The starting design is a nanobody that lies against helices and loops of its target, a CdiI immunity protein domain-containing protein from Micromonospora. It makes contact through all three CDR loops and its framework.

Target: MPFETLTYLAQWFHQDYDLLAPTPADLVRDFLATEEPQTVEELRRDLDQLAATDPTEEEVRALWLDHARSSYDPVQHGSSYLEWIRQIREIVAAGS

Starting nanobody: DVQLVESGGGLVQPGGSLRLSCAASESIFNKYLMAWYRQGPGEQRELVAVIHRDGTIEYADSVKGRFTISRDNAKNMVYLLMSNLRPEDTAVYYCNRGQGRPWGQGTQVTVSS

The two are predicted to dock like this:
Amino acid sequence: MPFETLTYLAQWFHQDYDLLAPTPADLVRDFLATEEPQTVEELRRDLDQLAATDPTEEEVRALWLDHARSSYDPVQHGSSYLEWIRQIREIVAAGS
Amino acid sequence: DVQLVESGGGLVQPGGSLRLSCAASESIFNKYLMAWYRQGPGEQRELVAVIHRDGTIEYADSVKGRFTISRDNAKNMVYLLMSNLRPEDTAVYYCNRGQGRPWGQGTQVTVSS
């Protein structure tokens, strides 16, 4: 399945994710600090591949919420799904 | 890499107590939070308790007042003291340095009258 590692990241946002980190961005940083370098590189590749498809808001929503079953909805927190993907990509790039 | 081994599970009657142990293969508590999760039959794995790097502790609502997480940094051990156990606490319990892979085998807790 495409985007397996992005899906895995999204699953870190389980129903109690806010007990693990102060913000969603901090949870992404924890993922990068915890996971093996190979997994982090797979995440970067998934993010680049997704971006290359020029996705719509609905396509990213479906991937993040419906497919991955994440409990974090960026829209309900004043962001958008495309902005959230961009933010994750920025965090990953800064950690390289 | 770092290995985490859960132990201390068993069969206990309602109202009873158990202490679970999590042995880490090396010193990690200054780098990672530590958490206990559980997975009941046919259920998704759920968070039970967290001890953060700075020692701050969080509990899931379902176990507050009954469970206590602690750690011994010198021994690389994390503990979960479970008191006043109920049948719904029946699950395989896992410790983790957050919520990442790999997961250990876990330790079975069965609460049955």
């Amino acid at each position: 399945m495409p985007f397996e590692t992005l899906t895995y990241l999204a699953q870190w946002f389980h129903q109690d994710y806010d007990l693990l980190a102060p913000t969603p961005a901090d949870l992404v940083r924890d993922f990068l600090a915890t996971e093996e370098p190979q997994t982090v590189e797979e995440l970067r590749r998934d993010l680049d591949q997704l971006a290359a498809t020029d996705p719509t808001e609905e396509e990213v929503r479906a991937l993040w919420l419906d497919h991955a079953r994440s409990s974090y909805d960026p829209v309900q927190h004043g962001s958008s799904y495309l902005e959230w993907i961009r933010q994750i990509r920025e965090i990953v790039a800064a950690g390289s | 890499d770092v290995q985490l081994v859960e132990s201390g599970g068993g069969l206990v009657q309602p109202g009873g107590s158990l202490r679970l142990s999590c042995a880490a293969s090396e010193s990690i508590f200054n780098k990672y939070l530590m958490a206990w999760y559980r997975q009941g039959p046919g259920e998704q794995r759920e968070l039970v308790a967290v001890i953060h790097r700075d020692g701050t502790i969080e509990y899931a609502d379902s176990v507050k007042g009954r469970f206590t997480i602690s750690r011994d940094n010198a021994k690389n051990m994390v503990y979960l003291l479970m008191s006043n156990l109920r049948p719904e606490d029946t699950a395989v319990y896992y410790c983790n340095r957050g919520q990442g892979r790999p997961w250990g085998q876990g330790t079975q807790v069965t609460v049955s009258s």

Numbering runs sequentially along each chain, with no antibody scheme. Every structure and every effect on binding described here is computed, not measured.

The binder's Leu33, Leu47, Val50, His52 and Gln99 gather around the target's Leu20. Framework Tyr37 hydrogen-bonds to the target's His14, while Tyr32 and Arg101 rest on the target's Thr34 and Tyr8, respectively. Each mutant is compared with the parent sequence, the best design so far.

## Positions 50 and 52

In CDR2, Val50 and His52 both contact the target's Leu20, and His52 hydrogen-bonds to the backbone of its Leu19. What happens with tyrosine in place of Val50 and leucine in place of His52?

Prediction: The mutant ranks far worse, with no reliable binding pose. Tyrosine may crowd the site, and leucine's side chain cannot hydrogen-bond, but the two effects cannot be separated.

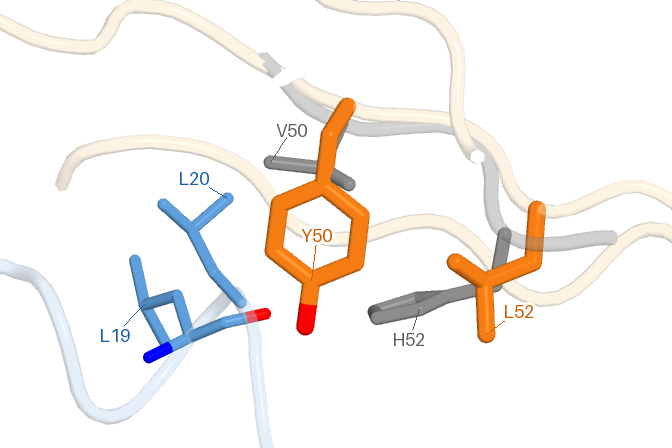
Tyrosine in place of Val50 and leucine in place of His52, overlaid on the parent pose near target Leu19 and Leu20, with old side chains gray, new ones orange and target residues blue. Dashes in these pictures mark polar contacts in a single prediction; the text follows the consensus of the predictions, so the two can differ.

## Position 52

What about tyrosine in place of His52 alone, changing the ring that meets the target's Leu19 and Leu20?

Prediction: A far weaker binder is expected, and its placement is uncertain. The longer tyrosine probably cannot reproduce histidine's backbone hydrogen bond in the same space.

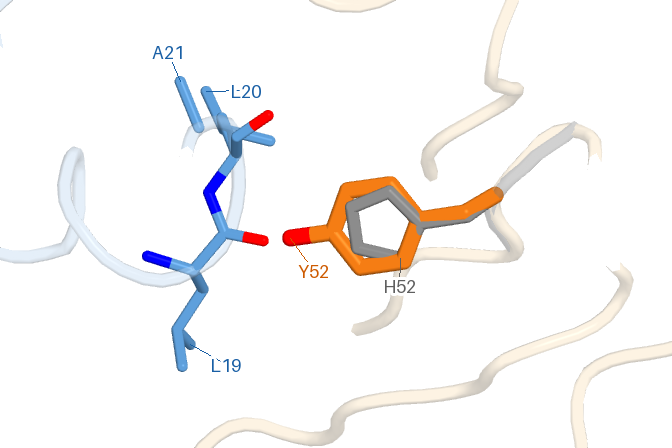
Tyrosine in place of His52, overlaid on the parent pose beside target Leu19, Leu20 and Ala21.

## Position 101

Arg101 in CDR3 lies against the target's Tyr8 and hydrogen-bonds to it through its own backbone. How does isoleucine in place of Arg101 fare?

Prediction: It ranks far worse, without a dependable pose. A short, branched side chain may pack less well against the ring or disturb the backbone that makes the bond.

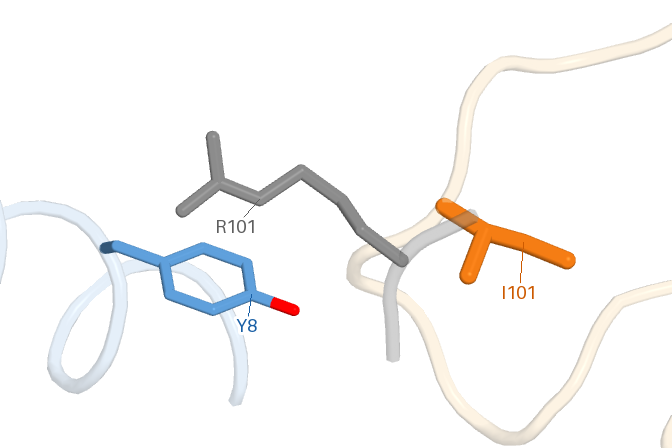
Isoleucine in place of Arg101, with target Tyr8.

## Position 30

The binder's Asn30, in CDR1, has no lasting contact with the target. What does aspartate in place of Asn30 do?

Prediction: This mutant ranks better and becomes the parent sequence. The aspartate makes no lasting contact either, while Tyr37 loses touch with the target's His14 and Gln99 loses its hydrogen bond to that residue. The contacts do not explain the gain.

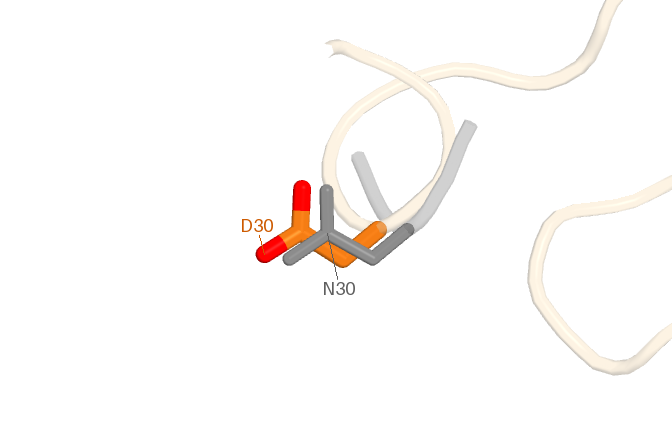
Aspartate in place of Asn30, with no target residue near enough to draw.

## Position 29

The neighboring Phe29 also has no steady hold on the target. What follows from valine in place of Phe29?

Prediction: A weaker binder is expected. Valine stays off the target too. Tyr37 regains the target's His14 and Arg97 meets its Thr34, but Val50 leaves its Leu20 and Gln99 loses a hydrogen bond to its Trp12 backbone. Phenylalanine may support the loop from within.

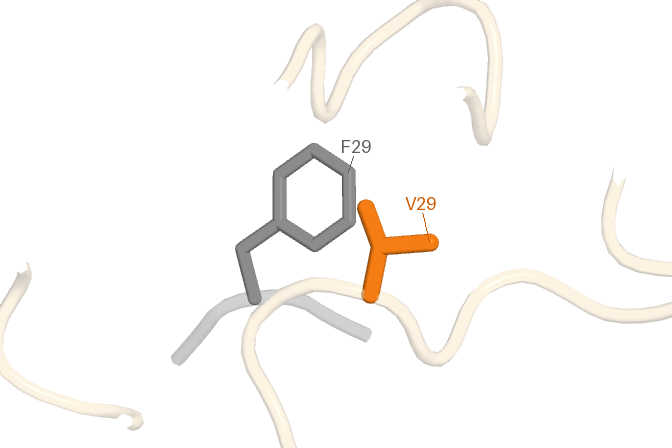
Valine in place of Phe29, with no target residue close enough to show.

## Positions 33 and 57

Leu33 sits against the target's Leu20, whereas Ile57 makes no regular contact. How do threonine in place of Leu33 and leucine in place of Ile57 compare?

Prediction: The pair ranks better, and both mutations are carried forward. Thr33 only grazes the target's Leu20 and Asp30, and Leu57 stays clear. Tyr37 recovers the target's His14 and Val50 reaches its Leu19, although Leu47 leaves its Leu20 and Gln99 loses a bond to its Trp12 backbone. A smaller residue 33 may let the surfaces settle differently, but neither mutation is tested alone.

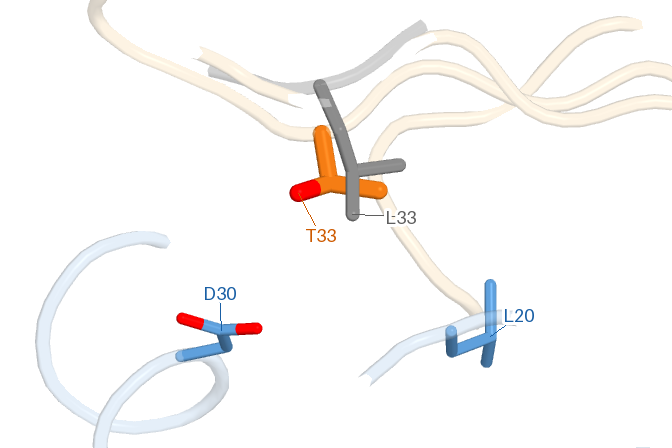
Threonine in place of Leu33, near target Leu20 and Asp30.

## Positions 32 and 97

The binder's Tyr32 and Arg97 both lean on the target's Thr34. What is the effect of threonine in place of Tyr32 and glutamine in place of Arg97?

Prediction: The ranking is far worse, even though Thr32 hydrogen-bonds to the target's Thr34 and Gln97 still contacts it. One new bond may not repay the surface lost by shortening both side chains.

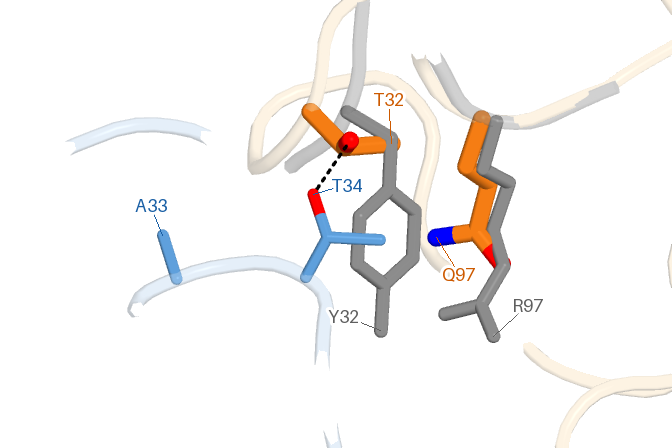
Threonine in place of Tyr32 and glutamine in place of Arg97, beside target Ala33 and Thr34.

## Positions 50 and 99

Val50 now touches the target's Leu19 and Leu20. Gln99 rests on the target's Trp12 and His14, with its own backbone hydrogen-bonded to Trp12. What comes of leucine in place of Val50 and asparagine in place of Gln99?

Prediction: The mutant is expected to be a far weaker binder, and no convincing pose emerges. Leucine may overfill its space, or asparagine may fit the rings poorly.

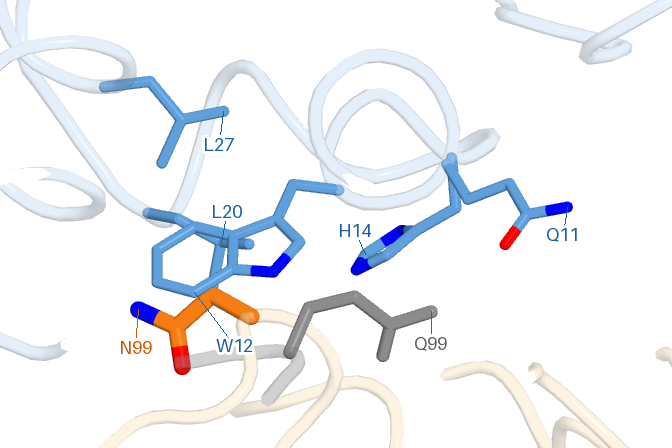
Asparagine in place of Gln99, among target Gln11, Trp12, His14 and Leu20.

## Positions 99 and 101

Gln99 meets the target's Trp12 and His14, and Arg101 now hydrogen-bonds to its Gln11 as well as its Tyr8. Suppose we put arginine in place of Gln99 and lysine in place of Arg101: how does the mutant rank?

Prediction: It ranks far worse, with no trustworthy pose. Arginine may be too large at 99, and lysine keeps the charge at 101 but lacks arginine's flat, hydrogen-bonding tip. Either could be responsible.

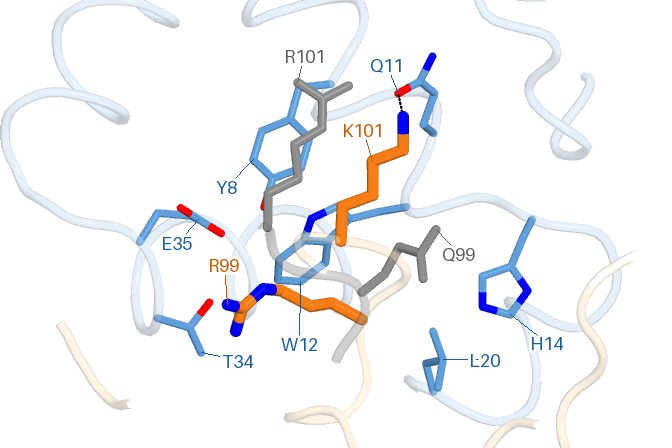
Arginine in place of Gln99 and lysine in place of Arg101, near target Tyr8, Gln11, Trp12 and His14.

## Positions 32 and 98

Tyr32 covers the target's Thr34, and Gly98 just brushes its Trp12 and Leu20. What happens with isoleucine in place of Tyr32 and leucine in place of Gly98?

Prediction: Far weaker binding is expected. Leu98 presses on the target's Trp12, Leu20 and Asp30, but Ile32 scarcely reaches its Ala33 and Thr34. Leu47 regains the target's Leu20, while Val50 and Glu58 lose its Leu19. Added bulk at 98 may shift the binder, and losing the tyrosine ring may also cost.

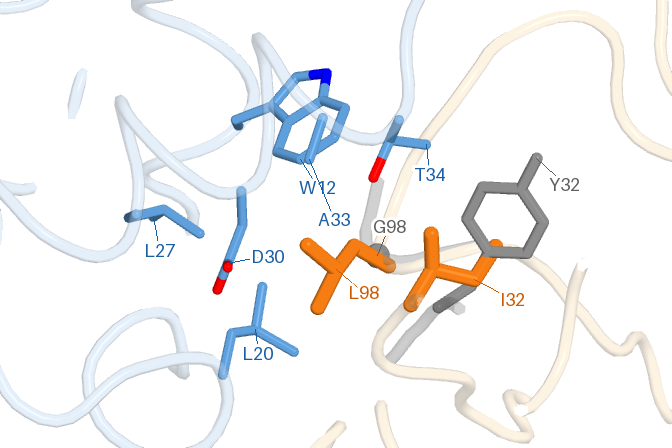
Isoleucine in place of Tyr32 and leucine in place of Gly98, with target Trp12, Leu20, Asp30 and Thr34.

## Positions 53 and 99

Arg53 forms a salt bridge with the target's Asp30, while Gln99 lies on its Trp12 and His14. How do serine in place of Arg53 and proline in place of Gln99 fare?

Prediction: Together they rank far worse and leave the pose unresolved. Serine cannot make the salt bridge, and proline constrains the backbone. This mutant alone cannot tell us which matters.

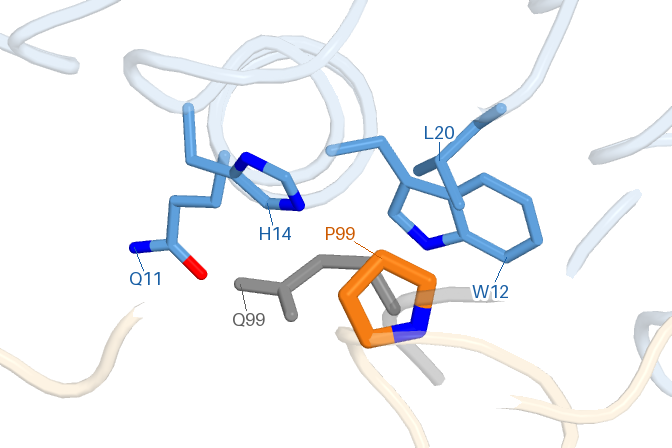
Proline in place of Gln99, near target Gln11, Trp12, His14 and Leu20.

## Position 33

Thr33 is only lightly in touch with the target's Leu20 and Asp30. What does tyrosine in place of Thr33 do?

Prediction: It is expected to make a far weaker binder. The ring packs against both residues, and Leu47 and Gln99 regain contacts. However, Tyr32 leaves the target's Thr34 and Tyr37 leaves its His14, suggesting that bulk here pushes other anchors away.

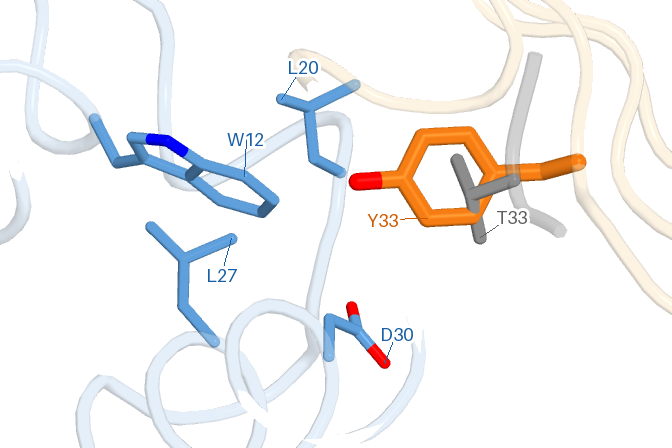
Tyrosine in place of Thr33, among target Trp12, Leu20, Leu27 and Asp30.

## Positions 58 and 99

Glu58 lies against the target's Leu19, and Gln99 against its Trp12 and His14. What about lysine in place of Glu58 with proline in place of Gln99?

Prediction: A stronger binder is expected, and both mutations enter the parent sequence. Lys58 keeps the Leu19 contact. Pro99 gives up the backbone hydrogen bond but nestles against the target's Trp12, His14 and Leu20, and Leu47 returns to Leu20. Proline's ring may suit this nonpolar patch, and lysine the acidic target, though their shares are unknown. Since proline is tolerated here, the earlier serine at 53 becomes the likelier cause of that mutant's fall.

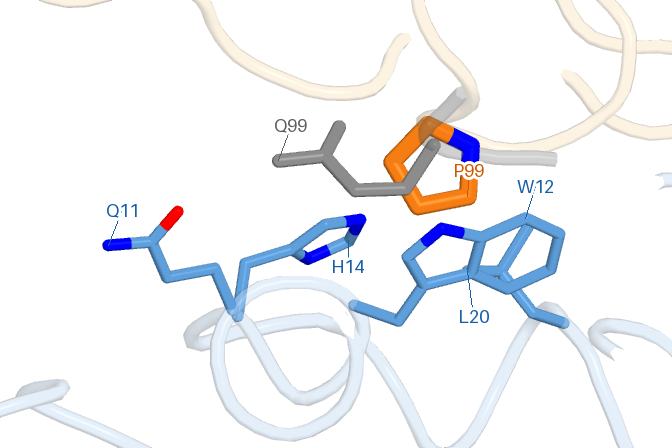
Proline in place of Gln99, with target Gln11, Trp12, His14 and Leu20.

## Position 53

Arg53 still pairs with the target's Asp30. What follows from phenylalanine in place of Arg53?

Prediction: The mutant ranks far worse and has no secure pose. Like serine, phenylalanine carries no charge, which supports the inference that the salt bridge matters.

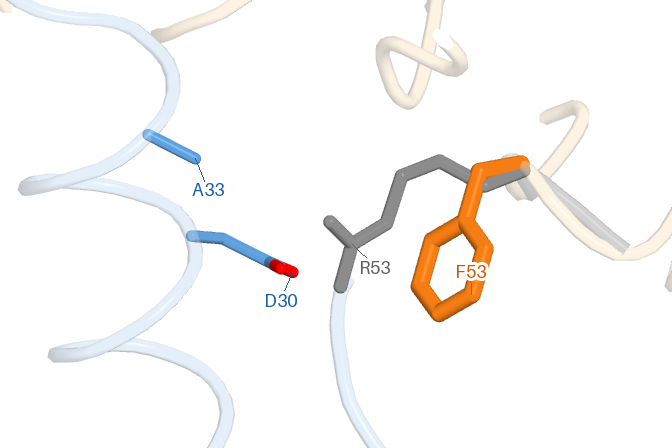
Phenylalanine in place of Arg53, overlaid on the parent pose near target Asp30 and Ala33.

## Positions 33 and 50

Thr33 skims the target's Leu20 and Asp30, and Val50 contacts its Leu19 and Leu20. How do lysine in place of Thr33 and alanine in place of Val50 rank?

Prediction: They rank worse. Lys33 packs against the target's Leu20, hydrogen-bonds to its backbone and forms a salt bridge with the target's Asp30. Yet His52 and Arg53 lose those same bonds, Tyr32 leaves the target's Thr34, and Ala50 hardly reaches either leucine. Lysine seems to displace existing interactions, while alanine may leave a gap.

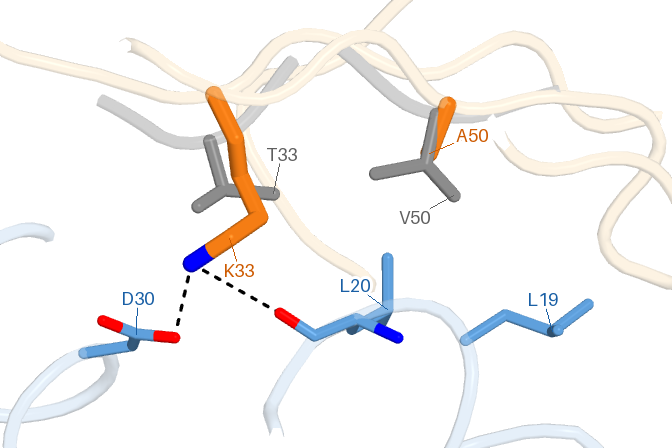
Lysine in place of Thr33 and alanine in place of Val50, beside target Leu19, Leu20 and Asp30.

## Positions 30 and 99

The binder's Asp30 has no steady contact, while Pro99 touches the target's Trp12, His14 and Leu20. What results from phenylalanine in place of Asp30 and glutamine in place of Pro99?

Prediction: This is expected to be a far weaker binder. Phe30 stays off the target. Gln99 restores the hydrogen bond to the target's Trp12, but both it and Leu47 are now out of contact with the target's Leu20. That lost packing may contribute, as may the change at 30.

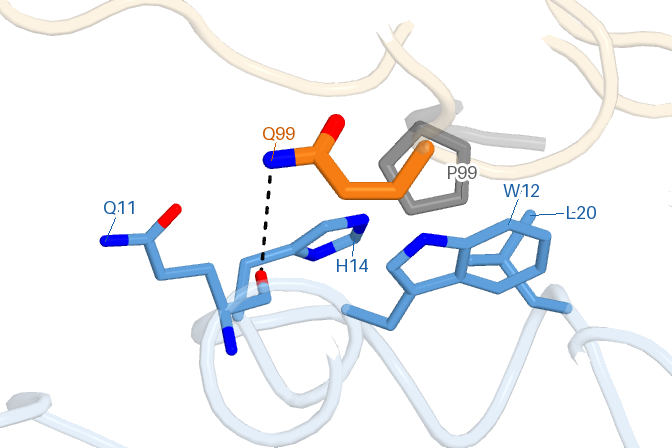
Glutamine in place of Pro99, near target Gln11, Trp12, His14 and Leu20.

## What the target wants

The best design ranks far better than the start and has a confidently modelled interface. It carries Asp30, Thr33, Leu57, Lys58 and Pro99.

Final nanobody: DVQLVESGGGLVQPGGSLRLSCAASESIFDKYTMAWYRQGPGEQRELVAVIHRDGTLKYADSVKGRFTISRDNAKNMVYLLMSNLRPEDTAVYYCNRGPGRPWGQGTQVTVSS

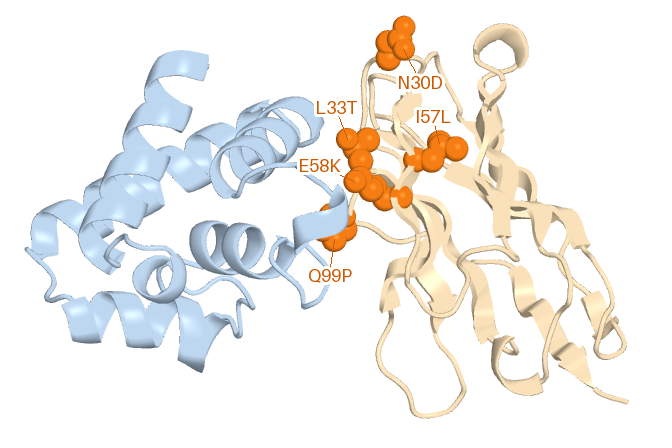
The final complex, with the target pale blue, the binder pale orange and side chains that differ from the start as orange spheres.

The predictions favor compact, nonpolar packing around the target's Trp12, His14, Leu19 and Leu20, supplied by the binder's Leu47, Val50 and Pro99, with the stem of Lys58 alongside. They also favor keeping the polar anchors: His52 for the backbone of the target's Leu19 and Leu20, Arg53 for its Asp30, and Arg101 for its Tyr8 and Gln11. Tyr32 and Arg97 cover the target's Thr34, and Tyr37, never mutated, bonds to its His14. Away from the interface, the binder's Phe29 and Asp30 are preferred for reasons the contacts leave open.

The predictions disfavor replacing His52, Arg53 or Arg101 with the alternatives tried, and adding bulk at position 33. They probably also disfavor resizing Val50, enlarging Gly98 or shrinking Tyr32, though those mutations come only in pairs. A new contact is a poor trade when it displaces those already in place.